A leucine in one helix of the target, a DUF4411 family protein from Actinomycetes, lay against the strands of a 93-residue minibinder at the start of this series. All structures and outcomes described here came from computational prediction, and none was measured in an experiment.

Target sequence: MYLLDANVFMEASRLYYSFELAPGFWRWLADPSMLGRVASIPAVRDEITAGKGDLVSWARTLPSSFWLPDSAGVATALVELANWATAPERAYRQEAIDLFLGSADYQLIAHAMASGATVVTREQRAPGAKRVIKIPDACDSHGLASTDPFTTFRALGLRLT

Starting binder sequence: MAKEIEIEKNNGNSVYSLSGGYVLIIKRLEDGRYYLILKKIEKVDDEDLEELAKEIEKELKEIMKEEGIKPKRARIVSNNKKLLKLIKKRLKR

Predicted starting complex, target first:
Amino acid sequence: MYLLDANVFMEASRLYYSFELAPGFWRWLADPSMLGRVASIPAVRDEITAGKGDLVSWARTLPSSFWLPDSAGVATALVELANWATAPERAYRQEAIDLFLGSADYQLIAHAMASGATVVTREQRAPGAKRVIKIPDACDSHGLASTDPFTTFRALGLRLT
Amino acid sequence: MAKEIEIEKNNGNSVYSLSGGYVLIIKRLEDGRYYLILKKIEKVDDEDLEELAKEIEKELKEIMKEEGIKPKRARIVSNNKKLLKLIKKRLKR
């Protein structure tokens, strides 16, 4: 199972697969055959639907099962991630910790820890950085797989015609 | 009306159940500062954000008093930016 971060949706709609030019991508992603293979989380849905436009309208058409439910396992993972992000040996700056703990990314990684899912993001690893906490770095520290959206779409059989 | 949820109490963390399907995760730092992390764990259909902020603000104040957390040593974070803004506005009073 692949969990999509918020930027995957936003960059797809803004840059790669605009609703005007590539409506087939959005129909493909929303197809019932994708359920259980691709998902995201309520925090990402809330971030998307706080905006306006076609992406919001599209996200509201998705079944509730696309947005993985929270659980005691997710709550446990949120605590573990908070301990990891604030650990002195990580030496992250306060601003980086503030942004991470207040982000949908924090919650997305917790869901992946609870389910064993692969996190899908365009973020690049930055293991020595102290001013930002990158999704791939957090995934690596917790034994989670992360990959880019285009590798994901190919693996899922995306074909635009 | 906040209830502590006993998920795991090692490493000095506490988790409380709040109004609106939220939980509060309290992470104590080594220097005595705190993160108060607000996470929506359960979908609730209540749409009144002003009333939710009022309820959570009351719960936060009660919990901070019970935990002995001074406001100046606490950082509140959440991915719900509108709700967070309303809560912080109320806490300044």
């Amino acid at each position: 199972m692949y969990l999509l971060d918020a930027n995957v949706f936003m960059e797809a709609s803004r840059l790669y697969y605009s609703f005007e030019l590539a409506p087939g991508f959005w129909r493909w992603l929303a197809d019932p055959s994708m359920l259980g293979r691709v998902a995201s989380i309520p925090a990402v849905r809330d971030e998307i639907t706080a905006g306006k436009g076609d992406l919001v309208s599209w996200a509201r058409t998705l079944p509730s099962s696309f947005w993985l439910p929270d659980s005691a396992g997710v709550a446990t993972a949120l605590v573990e991630l908070a301990n990891w992000a604030t650990a002195p040996e990580r030496a992250y700056r306060q601003e980086a910790i503030d942004l991470f703990l207040g982000s949908a990314d924090y919650q997305l990684i917790a869901h992946a820890m609870a389910s064993g899912a692969t996190v899908v993001t365009r973020e690049q690893r930055a293991p020595g950085a102290k001013r930002v906490i990158k999704i791939p770095d957090a995934c690596d520290s917790h034994g989670l797989a992360s990959t880019d959206p285009f590798t994901t779409f190919r693996a899922l059989g995306l074909r635009l015609t | 009306m906040a209830k502590e949820i006993e998920i795991e109490k090692n490493n000095g963390n506490s988790v409380y159940s709040l109004s609106g399907g939220y939980v509060l995760i309290i992470k104590r730092l080594e220097d005595g500062r705190y993160y108060l992390i607000l996470k929506k764990i359960e979908k609730v259909d209540d749409e009144d954000l002003e009333e939710l902020a009022k309820e959570i603000e009351k719960e936060l104040k009660e919990i901070m008093k019970e935990e002995g957390i001074k406001p100046k040593r606490a950082r509140i974070v959440s991915n719900n930016k509108k709700l967070l803004k309303l809560i912080k506005k109320r806490l300044k009073r």

That leucine, Leu101, was covered by binder residues Tyr35, Ile37 and Val77, and was flanked on the target by acidic and polar residues, including Asp98 and Gln107. Each step applied one mutation to the best design so far.

The first step introduced Ile41Thr, and the predicted interaction with the target benefited. In the binder loop after the third strand, both the old and new side chains rested against target Asp70. The contacts did not explain the gain, although a small polar residue may be a better neighbor for a carboxylate than a hydrocarbon is. Thr41 was carried forward.

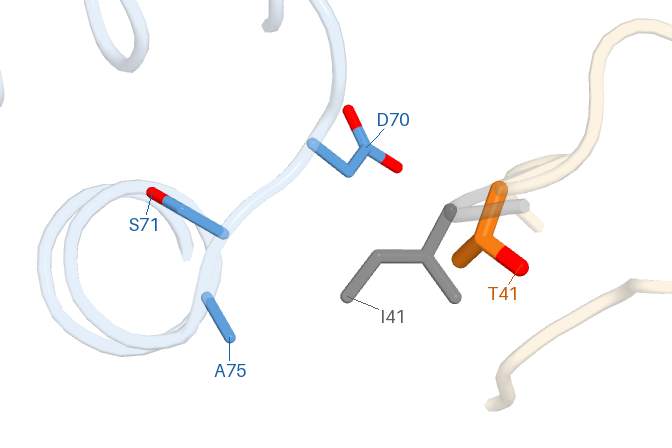
Ile41Thr beside target Asp70, Ser71 and Ala75, with the old side chain in gray, the new one in orange and target residues in blue. Throughout, dashed lines are the polar contacts of just the one model drawn; the text follows the consensus of the predictions, so the two can differ.

Val77Lys brought a large decline in predicted affinity from the best design so far. Val77, on the binder's fourth strand, had lain against target Leu101 and Gly102, whereas the lysine variant could not be placed on the target with confidence. A long, charged side chain probably fitted poorly into this close, nonpolar contact. Valine was kept.

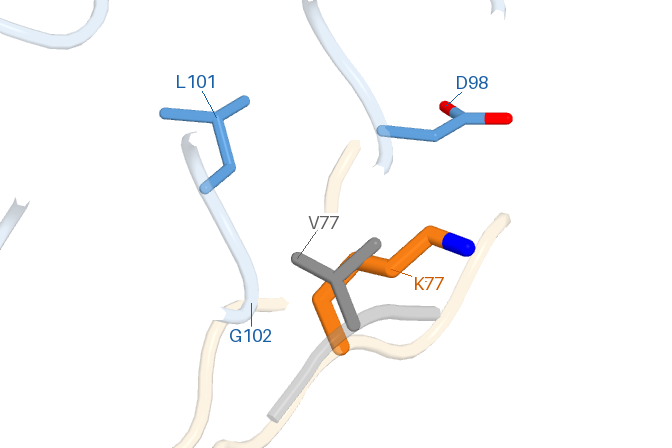
Val77Lys with target Asp98, Leu101 and Gly102.

The Asn79Ala variant was predicted to bind more weakly than the best design so far. From the loop after the binder's fourth strand, Asn79 had contacted target Ser103 and formed a hydrogen bond with Gln107. Alanine only grazed these residues and their neighbors, so the loss of the amide's reach and hydrogen bonding was the likely cost. The mutation was discarded.

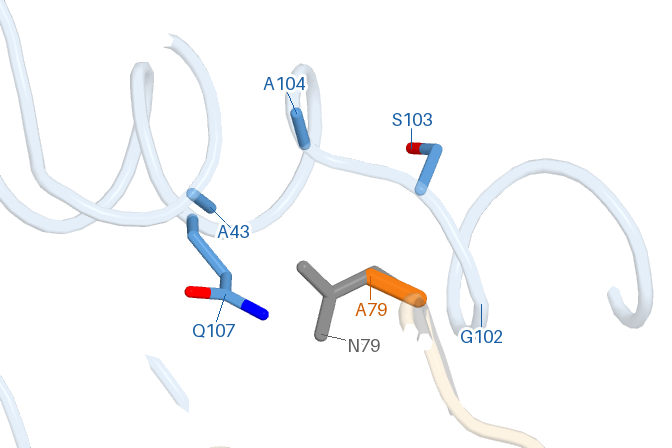
Asn79Ala near target Gly102, Ser103, Ala104 and Gln107.

With Asn13Val, the modelled interaction strengthened. Asn13, on the binder's first strand, had touched target Val79 and hydrogen-bonded to Asn83. Valine gave up the hydrogen bond but kept the contact with Val79. A nonpolar partner for that residue, together with valine's general preference for strands, may have outweighed the loss. Val13 joined Thr41 in the best design so far.

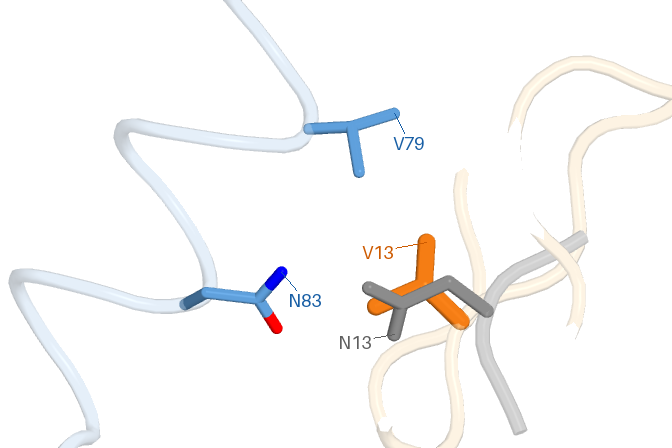
Asn13Val with target Val79 and Asn83.

Glu67Leu produced no real departure in predicted affinity. This position lay in the binder's first helix, and neither residue made a lasting contact with the target, which probably explained why replacing a charge with a hydrophobic group mattered so little. Glu67 remained.

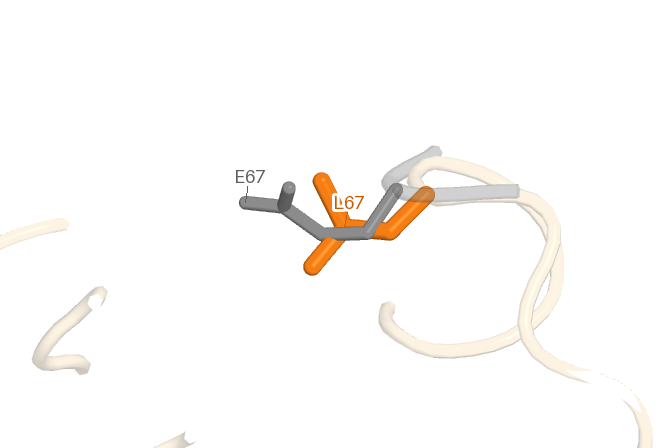
Glu67Leu, with no target residue close enough to be drawn.

The next step tested Tyr35Asp, which was predicted to bind far more weakly than the best design so far. On the binder's third strand, Tyr35 had spread across target Thr86, Ile97, Asp98 and Leu101, with hydrogen bonds to Asp98 and the backbone of Gln94. No reliable binding arrangement emerged for the variant. Aspartate removed the broad aromatic surface and would have brought a negative charge toward Asp98, and either effect could have contributed. Tyrosine was retained.

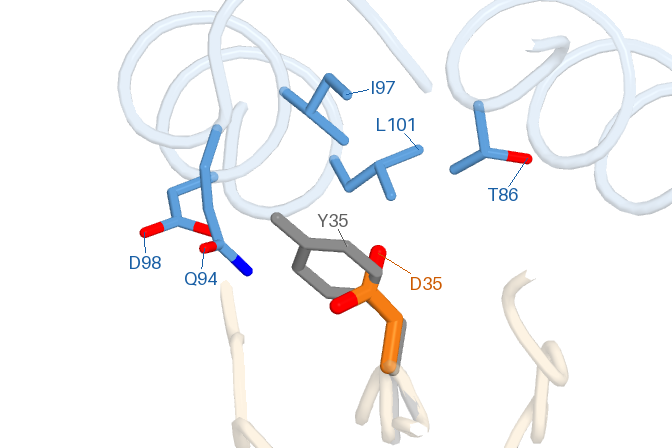
Tyr35Asp, with the variant laid onto the earlier design's pose beside target Thr86, Gln94, Ile97, Asp98 and Leu101.

The computed interaction was essentially unaffected by Glu30Asp. This binder loop residue only brushed target Pro88, both before and after the mutation. Shortening an acidic side chain at the rim of the site apparently made little difference, and the mutation was not adopted.

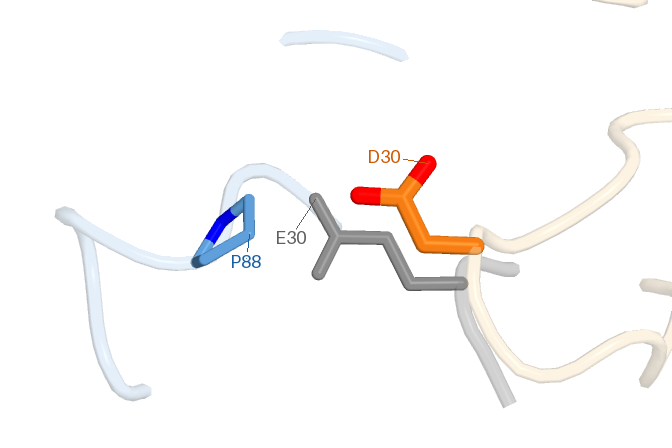
Glu30Asp near target Pro88.

For Glu8Lys, predicted affinity stayed about level with the best design so far. Glu8, in a loop near the binder's N-terminus, had leaned on target Val79, while lysine found no consistent partner. Tolerance of both the lost contact and the reversed charge suggested that the position contributed little. Glutamate stayed in place.

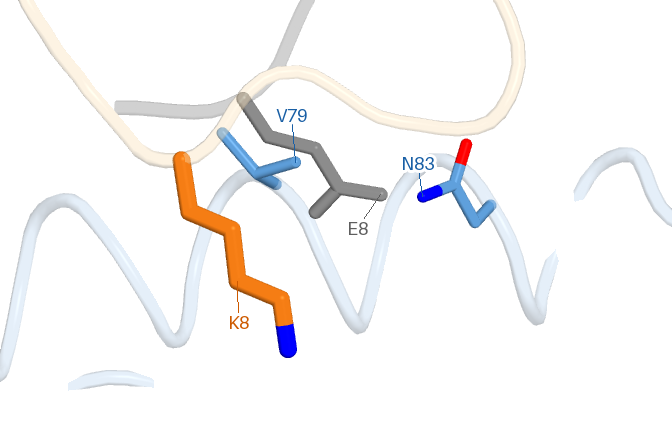
Glu8Lys near target Val79 and Asn83.

The Lys39Gln variant was predicted to bind more strongly than the best design so far. Lys39, on the binder's third strand, had formed a salt bridge with target Asp70 and rested on Leu78 and Gln107. Glutamine instead hydrogen-bonded to the target backbone at Leu101 and Ser103, and also to Gln107, while lying against Tyr106 and Gln107. An amide can both donate and accept hydrogen bonds, which may have suited this polar recess better than a positive charge did.

The surrounding contacts shifted as well. Binder Ile25 reached target Tyr106, binder Lys40 gained a backbone hydrogen bond to target Gln107, and binder Thr41 formed a hydrogen bond with target Asp70. Binder Asn79, meanwhile, lost its hold on target Ser103 and Gln107. Gln39 was carried forward alongside Val13 and Thr41.

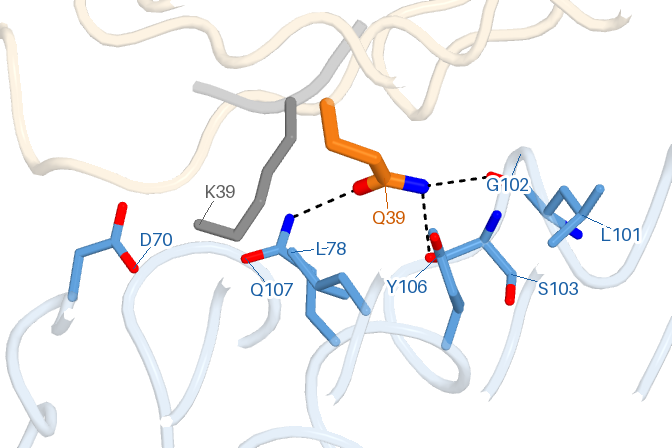
Lys39Gln among target Asp70, Leu78, Leu101, Ser103, Tyr106 and Gln107.

Under Asn79Glu, the predicted interaction suffered greatly. By this stage the binder's loop residue Asn79 only skimmed target Ala43, Gly102 to Ala104, and Gln107, and glutamate made firmer contact with Ala43 and Ser103. Binder Glu30 also settled against target Pro88, and binder Tyr35 hydrogen-bonded to the backbone of target Gln94. However, binder Ile25 left target Tyr106, binder Gln39 lost its bond to the backbone of target Ser103, and the salt bridge from binder Lys40 to target Asp46 disappeared. The longer, charged side chain may have disturbed the neighboring network. Together with the alanine result, this suggested a preference for a compact, neutral polar residue, and Asn79 was kept.

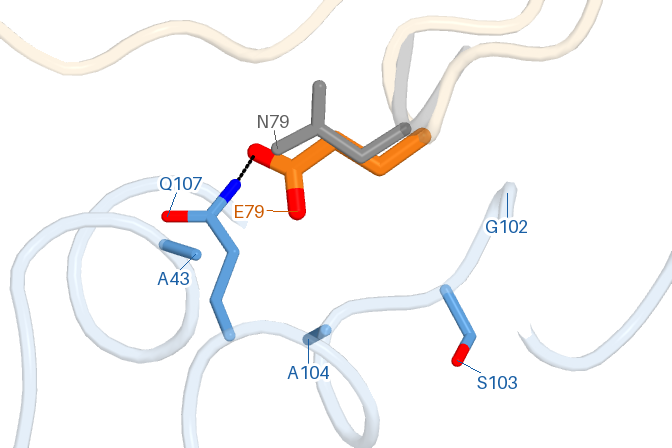
Asn79Glu with target Ala43, Gly102, Ser103, Ala104 and Gln107.

Ile7Val left predicted affinity about where it had been. In the binder's N-terminal loop, isoleucine had touched target Ala75, and valine touched Thr76 and Val79 as well, while binder Lys43 lost contact with target Pro42. Either branched hydrophobic residue seemed adequate at this edge, and Ile7 was left unchanged.

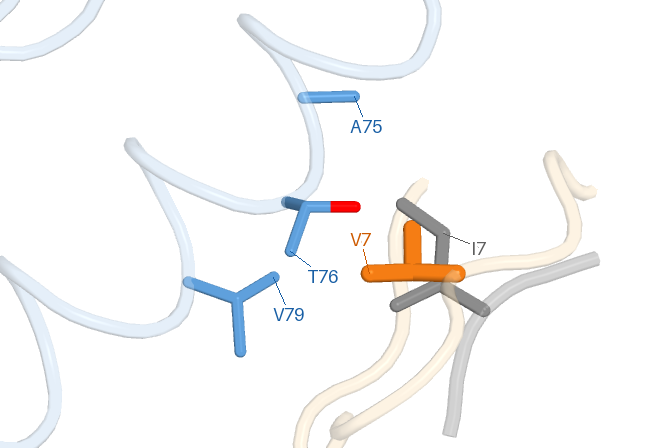
Ile7Val with target Ala75, Thr76 and Val79.

Gln39Phe was expected to bind more weakly than the best design so far. On the binder's third strand, the ring lay against target Leu78 and Gln107 but could not reproduce the glutamine's hydrogen bonds. Binder Ile25 lost target Tyr106, and binder Lys40 lost its links to target Asp46 and Gln107. Binder Asn79 recovered its contacts with target Ser103 and Gln107, and binder Tyr35 bonded to the backbone of target Gln94, but these gains apparently did not compensate. The comparison with both lysine and phenylalanine pointed to the amide as the useful feature, and Gln39 stayed.

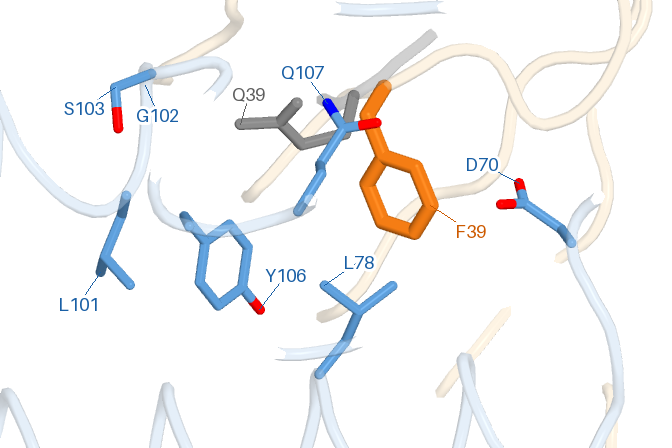
Gln39Phe among target Leu78, Leu101, Ser103, Tyr106 and Gln107.

The modelled interaction weakened sharply with Arg75Lys. Arg75, on the binder's fourth strand, had lain along target Gln94 and Asp98 and formed a salt bridge with the latter. Lysine preserved the salt bridge but no longer contacted Gln94. Elsewhere, binder Asn79 gained target Ser103, while binder Ile25, Gln39 and Lys43 lost contacts with target Tyr106, Ser103 and Pro42, respectively. Charge alone therefore seemed insufficient, and arginine's longer reach and flat guanidinium group may have helped seat the binder. Arginine was retained.

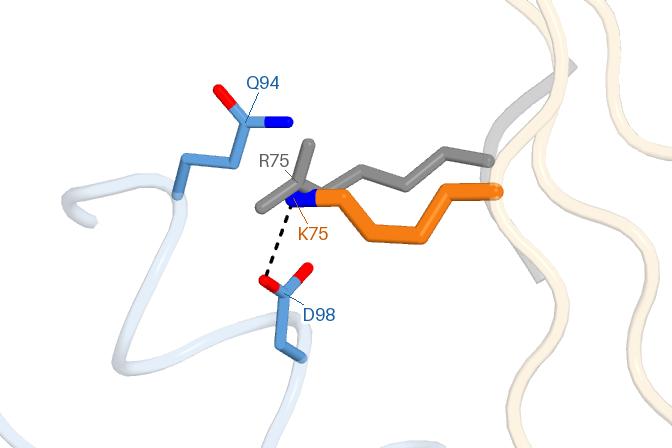
Arg75Lys with target Gln94 and Asp98.

Ser78Glu led to a steep fall in predicted affinity. Ser78, on the binder's fourth strand, had made only glancing contact with target Gly102, yet the glutamate variant gave no dependable model of the complex. So slight a contact did not account for the result, although added bulk or charge might have been hard to accommodate. The mutation was dropped.

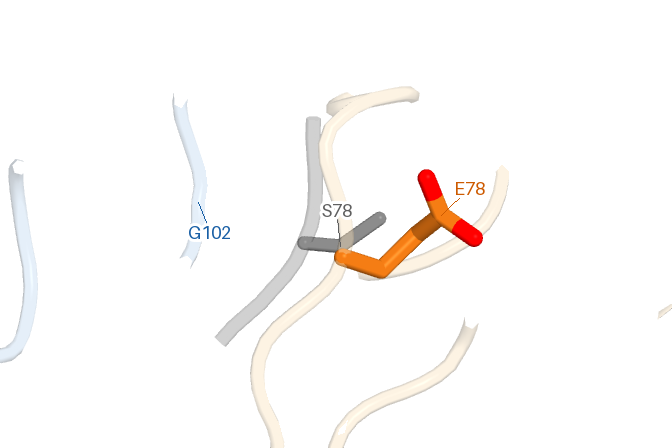
Ser78Glu near target Gly102.

Ser78Gln, at the same position, was predicted to bind far more weakly than the best design so far. Like serine, glutamine only brushed target Gly102. Binder Asn79 gained contact with target Ser103, but binder Ile25 lost target Tyr106, and the hydrogen bonds from binder Gln39 to the target's Ser103 backbone and from the binder's Lys40 backbone to target Gln107 were absent. Because neutral and acidic replacements both fared poorly, size was a more likely cause than charge, perhaps acting through the binder's own packing. Serine was kept.

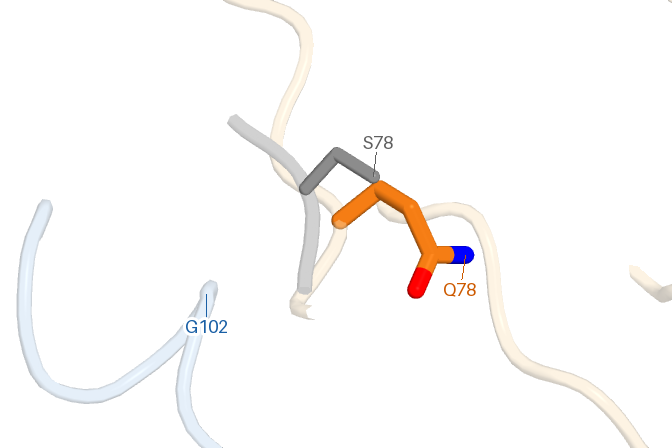
Ser78Gln near target Gly102.

The best design overall combined Asn13Val, Lys39Gln and Ile41Thr. It was predicted to bind far better than the starting design, and its interface was modelled with confidence.

Final binder sequence: MAKEIEIEKNNGVSVYSLSGGYVLIIKRLEDGRYYLILQKTEKVDDEDLEELAKEIEKELKEIMKEEGIKPKRARIVSNNKKLLKLIKKRLKR

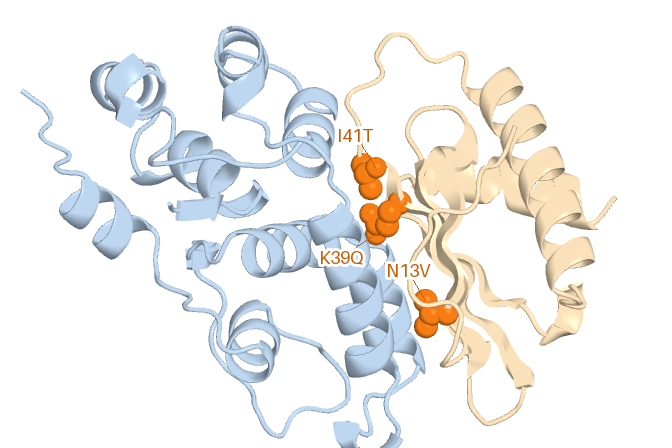
The whole final complex, with the target in pale blue, the binder in pale orange and the side chains that differ from the start as orange spheres.

Taken together, the predictions favored a nonpolar center with well-matched polar residues around it. Target Leu101 and its neighbors were best covered by an aromatic residue at binder position 35, where tyrosine also hydrogen-bonded to target Asp98, and a compact hydrophobic residue at 77. Binder Ile25 and Ile37 extended this surface toward target Tyr106, though neither was varied. On one side, target Gln94 and Asp98 favored arginine over lysine at binder position 75. On the other, the target backbone at Leu101 and Ser103, together with Gln107, favored glutamine at binder position 39. The models also preferred threonine at binder position 41 beside target Asp70, valine at 13 against target Val79, asparagine at 79 and a small residue at 78.

The predictions argued against the charged replacements tried at binder positions 35, 77 and 79, trimming 79 to alanine, lengthening 78, and exchanging the amide at 39 for an aromatic ring. Binder positions 7, 8, 30 and 67 tolerated the mutations tested but offered no predicted gain.